Scientist: The target is a VOC domain-containing protein: MSVLFRVELYAKDIKKSLTFYQDIVGLELFGRNEQCLRFNYDCFSLLVTSEAVLDDDHYFNSRAKSDVKGNGFELIVVVDRLEEVYQRCLDHDLLIEEEVETYPWGMRGFKVADPDGYFIRITSE

The starting minibinder is: MLKVELPGNGVIVEADDGDYPTFFFYDEETNELIVEVYDEDGNLLLRFTYDLDTKTARVEFRLK

Predicted structure:
Amino acid sequence: MSVLFRVELYAKDIKKSLTFYQDIVGLELFGRNEQCLRFNYDCFSLLVTSEAVLDDDHYFNSRAKSDVKGNGFELIVVVDRLEEVYQRCLDHDLLIEEEVETYPWGMRGFKVADPDGYFIRITSE
Amino acid sequence: MLKVELPGNGVIVEADDGDYPTFFFYDEETNELIVEVYDEDGNLLLRFTYDLDTKTARVEFRLK
């Protein structure tokens, strides 16, 4: 079975990223090294990579090292227990960028930012 | 292989060939390009959406 779809995010401090994605959002870490976290879900792989791995002549270097990242991108994570994730966000003093709302079809969601400014929307089924 | 670079943002999105049923289509009501990936049982695994009006991308996946 191969990964079909991959998203790679760049981070200033992958320790903070791990706390956010694993401990707050609830992703299960698939693997890591000193410079990268990997979370795998079926055909999908999320990589969170230290921005320090890019050398100065890498074509993406300047964009990866921007102070605010992820403009024009949103990651949507569908979870079983939205309220538990929301409470963990509050317990870690995260700013809730958009409060919980109920969509017309019954699903609920809210938005936070990860440590590097990537917007993450947490939704129910 | 699809590779999408988003404006102003340290994000790389890549897609390769895979074994999963995958559908690419355009939604006229929302003006969006959509890629949906399913398992062999017909369950949605992942949805990638690109909004042509706002030039924004979304990737949706399920923790289970």
């Amino acid at each position: 079975m191969s990964v079909l779809f991959r998203v790679e995010l760049y981070a200033k401090d992958i320790k903070k990223s791990l706390t956010f994605y694993q401990d707050i959002v609830g992703l299960e870490l698939f693997g890591r090294n000193e410079q990268c976290l990997r979370f795998n879900y079926d055909c999908f792989s999320l990589l969170v990579t230290s921005e320090a791995v890019l050398d100065d002549d890498h074509y993406f270097n300047s964009r990866a090292k921007s102070d605010v990242k992820g403009n024009g991108f949103e990651l949507i994570v569908v979870v079983d227990r939205l309220e538990e994730v929301y409470q963990r966000c509050l317990d870690h003093d995260l700013l809730i960028e958009e409060e919980v709302e109920t969509y017309p079809w019954g699903m609920r969601g809210f938005k936070v930012a990860d440590p590097d400014g990537y917007f993450i929307r947490i939704t129910s089924e | 292989m699809l590779k999408v670079e988003l404006p102003g943002n340290g994000v790389i999105v890549e897609a390769d060939d895979g074994d999963y049923p995958t559908f690419f289509f355009y939604d006229e009501e929302t003006n969006e390009l959509i890629v949906e990936v399913y398992d062999e049982d017909g369950n949605l695994l992942l949805r990638f959406t690109y909004d042509l009006d706002t030039k924004t991308a979304r990737v949706e996946f399920r923790l289970k």

All structures and binding effects here come from computer modelling rather than measurement.

What do the binder mutations F48H and K55R do?

Colleague: Predicted binding is weaker. F48, in strand 5, rests against target F5, whereas histidine finds no steady partner. In strand 6, R55 loses a faint contact with target G72. The lost aromatic packing is the likelier cause.

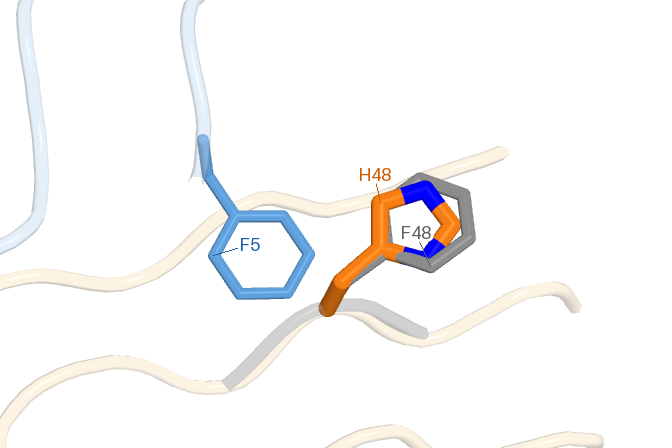
F48H beside target F5, with the old side chain gray, the new one orange and target residues blue. These views use one predicted model apiece and draw its polar contacts as dashes; the discussion ignores those that don't recur across predictions.

Scientist: What about G8D with V13I?

Colleague: This mutant is predicted to bind better and becomes the baseline. In strand 2, I13 keeps valine's contacts with target F5 and V7, perhaps filling that hydrophobic patch more fully. Loop residue D8 only grazes target R63 and N71, while binder E5 and P7 gain contact with target F60. Either mutation could be responsible.

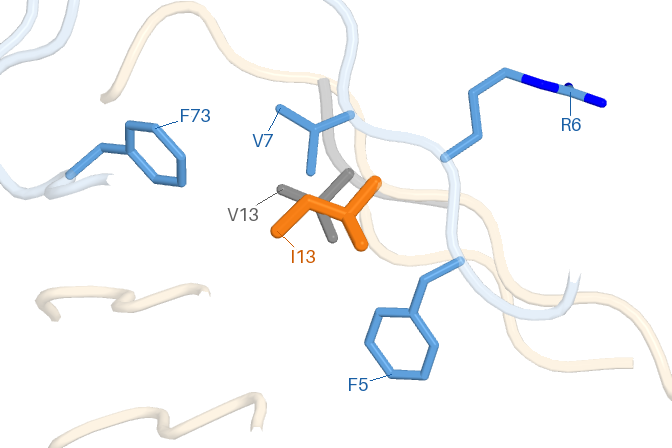
V13I with target F5, R6, V7 and F73.

Scientist: And D16E with L46V?

Colleague: They are predicted to be neutral, so the baseline stays. E16 preserves strand 2's backbone hydrogen bond to target L4. In strand 5, the shorter V46 loses target C43 but still reaches F5 and F44.

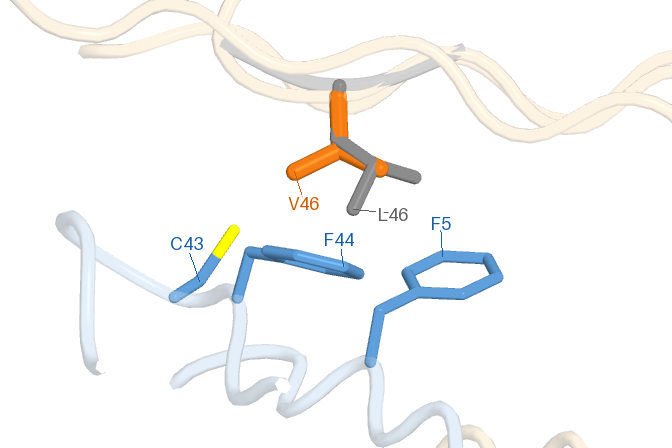
L46V with target F5, C43 and F44.

Scientist: How do P7E and K64H fare?

Colleague: The calculation disfavors them. Loop residue P7 lies against target F60, while glutamate makes no lasting contact, and binder E5 also loses target Y59 and F60. Position 64 only brushes target D80 either way, so I suspect the proline's loss.

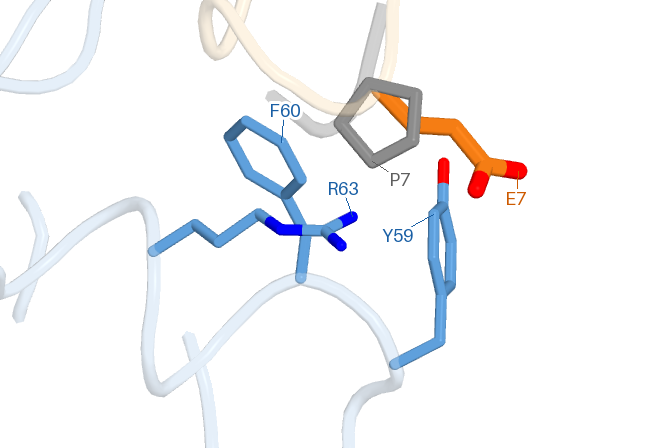
P7E with target Y59, F60 and R63.

Scientist: What happens with N9A and T56S?

Colleague: They are predicted to be tolerated, without improving on the baseline. Loop residue A9 gives up asparagine's hydrogen bonds to target N71 and G72 but keeps the backbone bond to G70. In strand 6, S56 still meets target G72. The asparagine side chain appears dispensable.

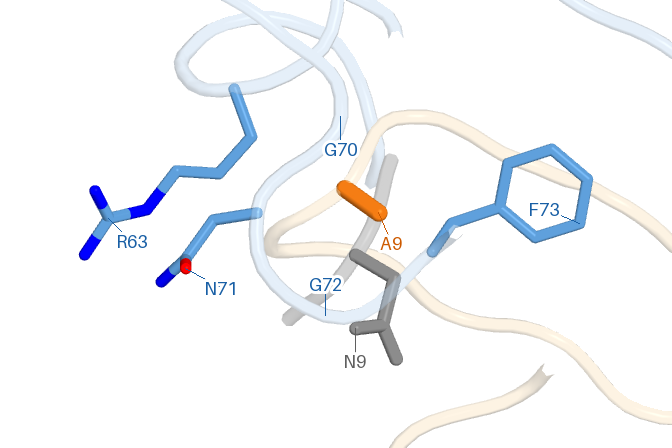
N9A with target G70, N71 and G72.

Scientist: And L46A with R62A?

Colleague: That pair is predicted to be damaging. A46 retains target F5 but loses C43 and F44, and A62 in strand 6 loses arginine's salt bridge to target E125. The tolerated V46 still reaches F44, so that contact may matter, though the salt bridge could too.

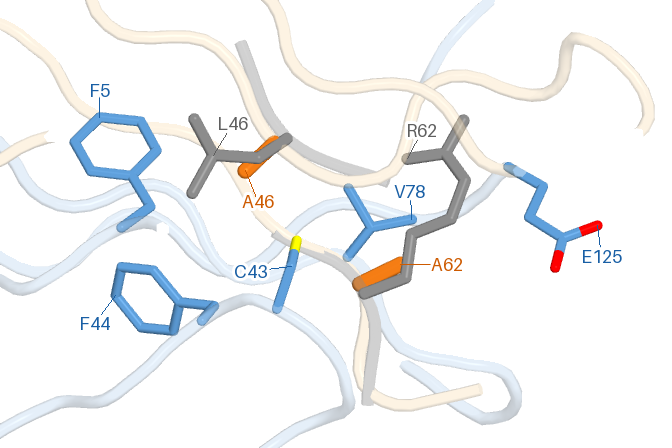
L46A and R62A with target F5, C43, F44, V78 and E125.

Scientist: What about V11A and I13L, both in strand 2?

Colleague: Predicted binding is much weaker. V11 sits against target F73, whereas alanine only skims nearby residues. L13 still meets target F5 and V7, but binder E5 and P7 lose target F60. Both mutations remove beta-branched side chains, which suit strands, so strand geometry may suffer along with packing.

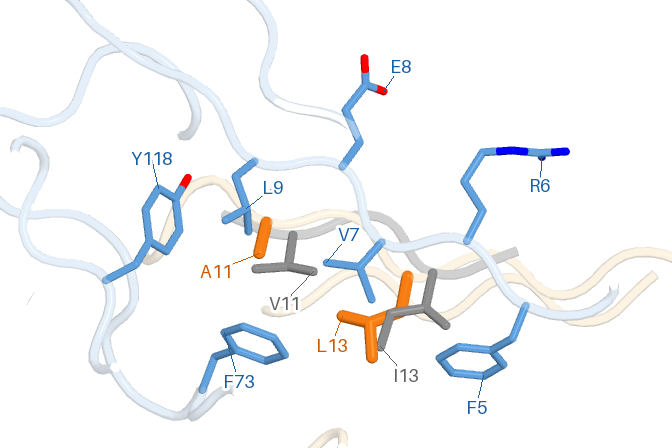
V11A and I13L with target F5, V7, L9, F73 and Y118.

Scientist: And A15V with D17R, in the same strand?

Colleague: They are predicted to be neutral and are not kept. V15 adds target L4 to alanine's contact with F5, without evident benefit. Position 17 hardly engages the target, which may explain why reversing its charge is tolerated.

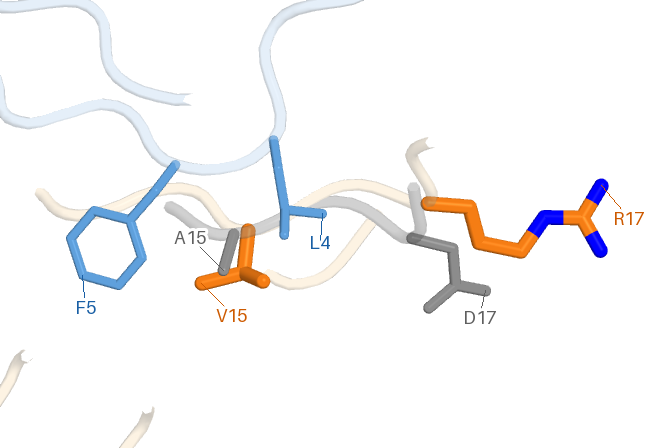
A15V and D17R with target L4 and F5.

Scientist: How about V35A with A57K?

Colleague: This mutant is predicted to bind worse. Shortening V35 in strand 4 removes its contact with target F5, while K57 in strand 6 keeps the backbone bonds to target G72 and E74. Poorer cover of F5 is a plausible cause, although the lysine may contribute.

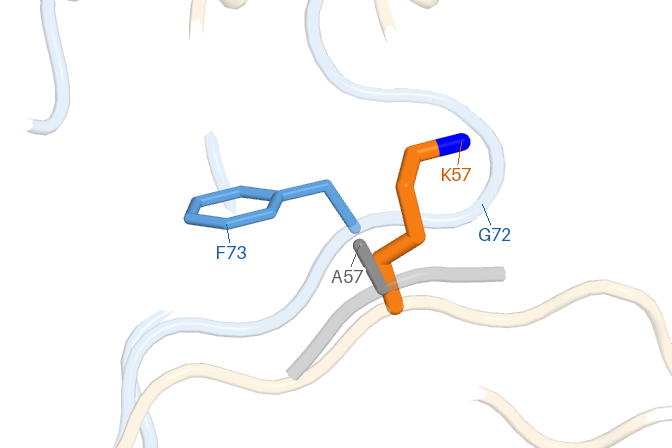
A57K with target G72 and F73.

Scientist: What does N9A do together with G10P?

Colleague: The pair is predicted to be advantageous and joins the baseline. Like glycine, loop residue P10 makes a backbone hydrogen bond to target Y118, but its ring also nestles among target Y10, F60, A64 and K69. A9 again keeps its backbone bond to target G70. Since N9A brings no gain alongside T56S, proline probably drives this, by adding packing and perhaps stiffening the loop.

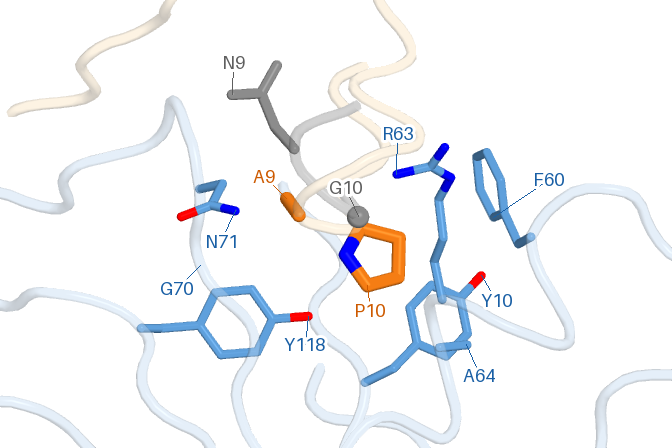
G10P and N9A with target Y10, F60, A64, G70, N71 and Y118.

Scientist: And P10F with P21V?

Colleague: They are predicted to be strongly deleterious. F10 loses proline's contacts and instead bonds to the backbone of target E8, while binder D8 loses a salt bridge to target R63. Loop position 21 gives up only faint contacts with target M1 and S2. Phenylalanine may be too bulky for proline's niche.

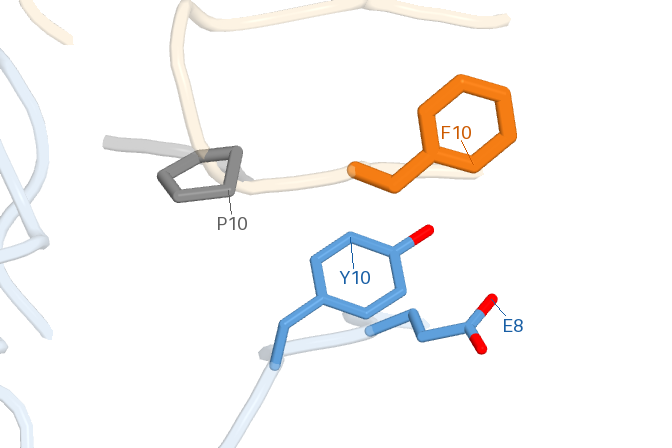
P10F with target E8 and Y10, the old binder overlaid on the new pose.

Scientist: What about D8E and A9V?

Colleague: Predicted binding is weaker. Binder E8 keeps the charge but loses the salt bridge to target R63, and V9 touches target G70 without alanine's backbone bond. This loop seems sensitive to side-chain length and shape.

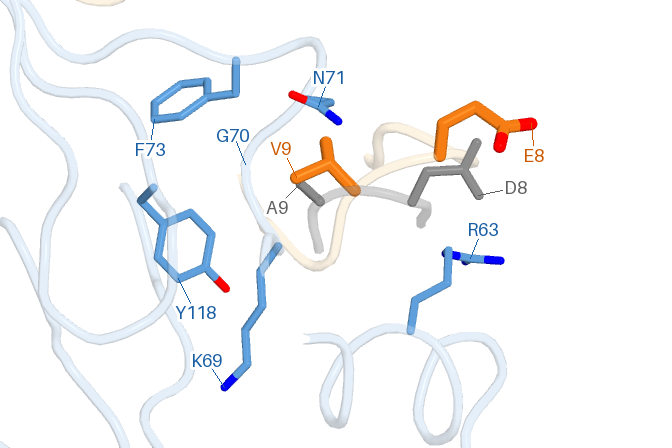
A9V and D8E with target R63, G70 and N71.

Scientist: And A15V with L63A?

Colleague: These are predicted to be tolerated, leaving the baseline unchanged. V15 still touches target F5. Near the binder's end, A63 keeps target Y41 and the backbone bond to V78 but loses G26, L27, V77 and V79. The contacts don't explain why that costs so little.

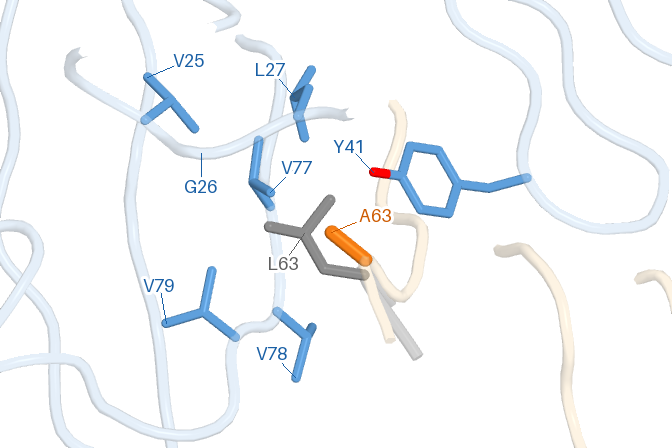
L63A with target G26, L27, Y41, V77, V78 and V79.

Scientist: How do G18N and E60I fare?

Colleague: They are disfavored by the calculation. In strand 2, N18 trades glycine's hydrogen bonds with target S2 for contact with L4. In strand 6, I60 keeps target I76 but loses V78. Glycine may permit a backbone shape that asparagine disturbs, though neither mutation is isolated.

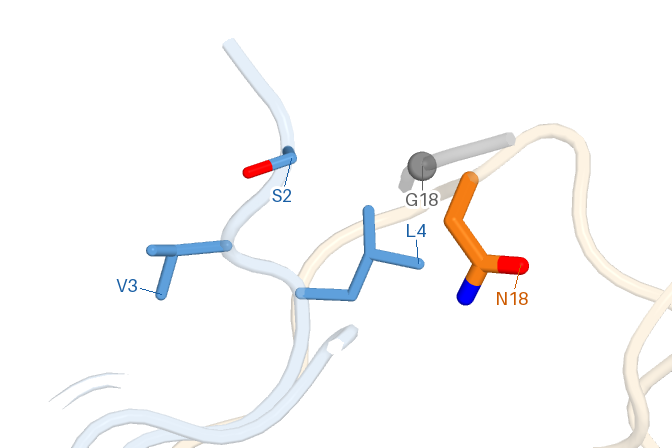
G18N with target S2, V3 and L4.

Scientist: What about A57F and F61A, both in strand 6?

Colleague: This mutant is predicted to bind far worse. F61 fits among target Y41, F44, L75 and V77; alanine retains only F44 of these and also loses the backbone bond to V78. F57 keeps its backbone pairing, so the emptied hydrophobic pocket is the likelier explanation.

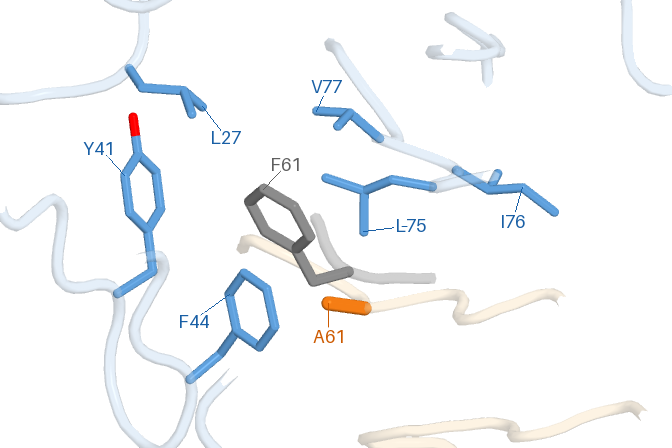
F61A with target Y41, F44, L75 and V77.

Scientist: And A9E with R58N?

Colleague: They are predicted to be highly damaging. E9 loses alanine's hold on target G70, and neighboring binder residues lose contacts with target F60 and R63. In strand 6, N58 keeps target I76 and adds E74, which points toward glutamate dislodging the loop.

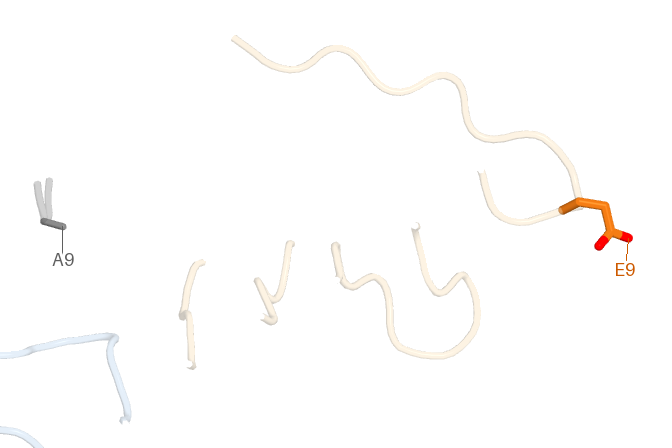
A9E with the old binder overlaid on the new pose and no target residue near enough to draw.

Scientist: What do E5Y and R58S do?

Colleague: They are predicted to be neutral and are not adopted. In strand 1, Y5 loses the hydrogen bond to target Y59 but stays against F60, while S58 exchanges target I76 for E74. Neither original side chain seems essential.

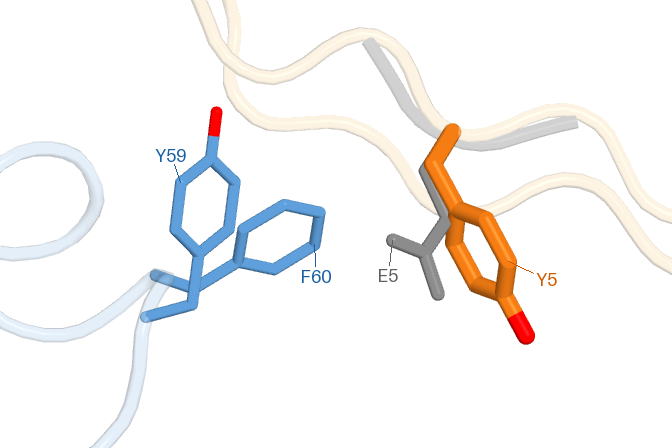
E5Y with target Y59 and F60.

Scientist: Which design comes out best?

Colleague: The one carrying G8D, N9A, G10P and V13I, predicted to bind far better than the start: MLKVELPDAPVIIEADDGDYPTFFFYDEETNELIVEVYDEDGNLLLRFTYDLDTKTARVEFRLK

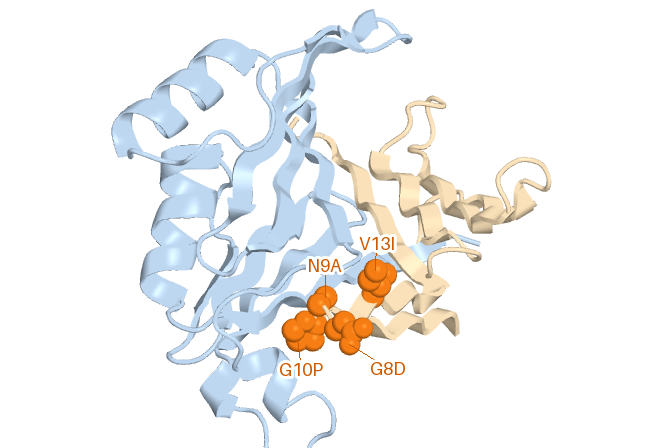
The final complex, with the target pale blue, the binder pale orange and side chains that differ from the start as orange spheres.

Scientist: So what does this target want from a binder?

Colleague: The predictions favor binder strands 2 and 6 pairing with the target's strand edges, backed by hydrophobic side chains. Because the mutations come in pairs, individual preferences are inferences. They point to beta-branched residues at binder positions 11 and 13, a large hydrophobic group such as phenylalanine at 61, and nonpolar residues at 35, 46 and 48 covering target F5.

In the binder's loop, they favor proline at 7 and 10 against target F60, aspartate at 8 facing target R63, and alanine or asparagine at 9. Binder positions 5, 15, 16, 17, 56 and 63 appear more forgiving, and 58 accepts serine. The calculations argue against trimming V11, V35, L46 or F61 to alanine, disturbing the backbone bonds of G18, or placing glutamate at 7, 8 or 9, valine at 9, or a bulky aromatic ring at 10.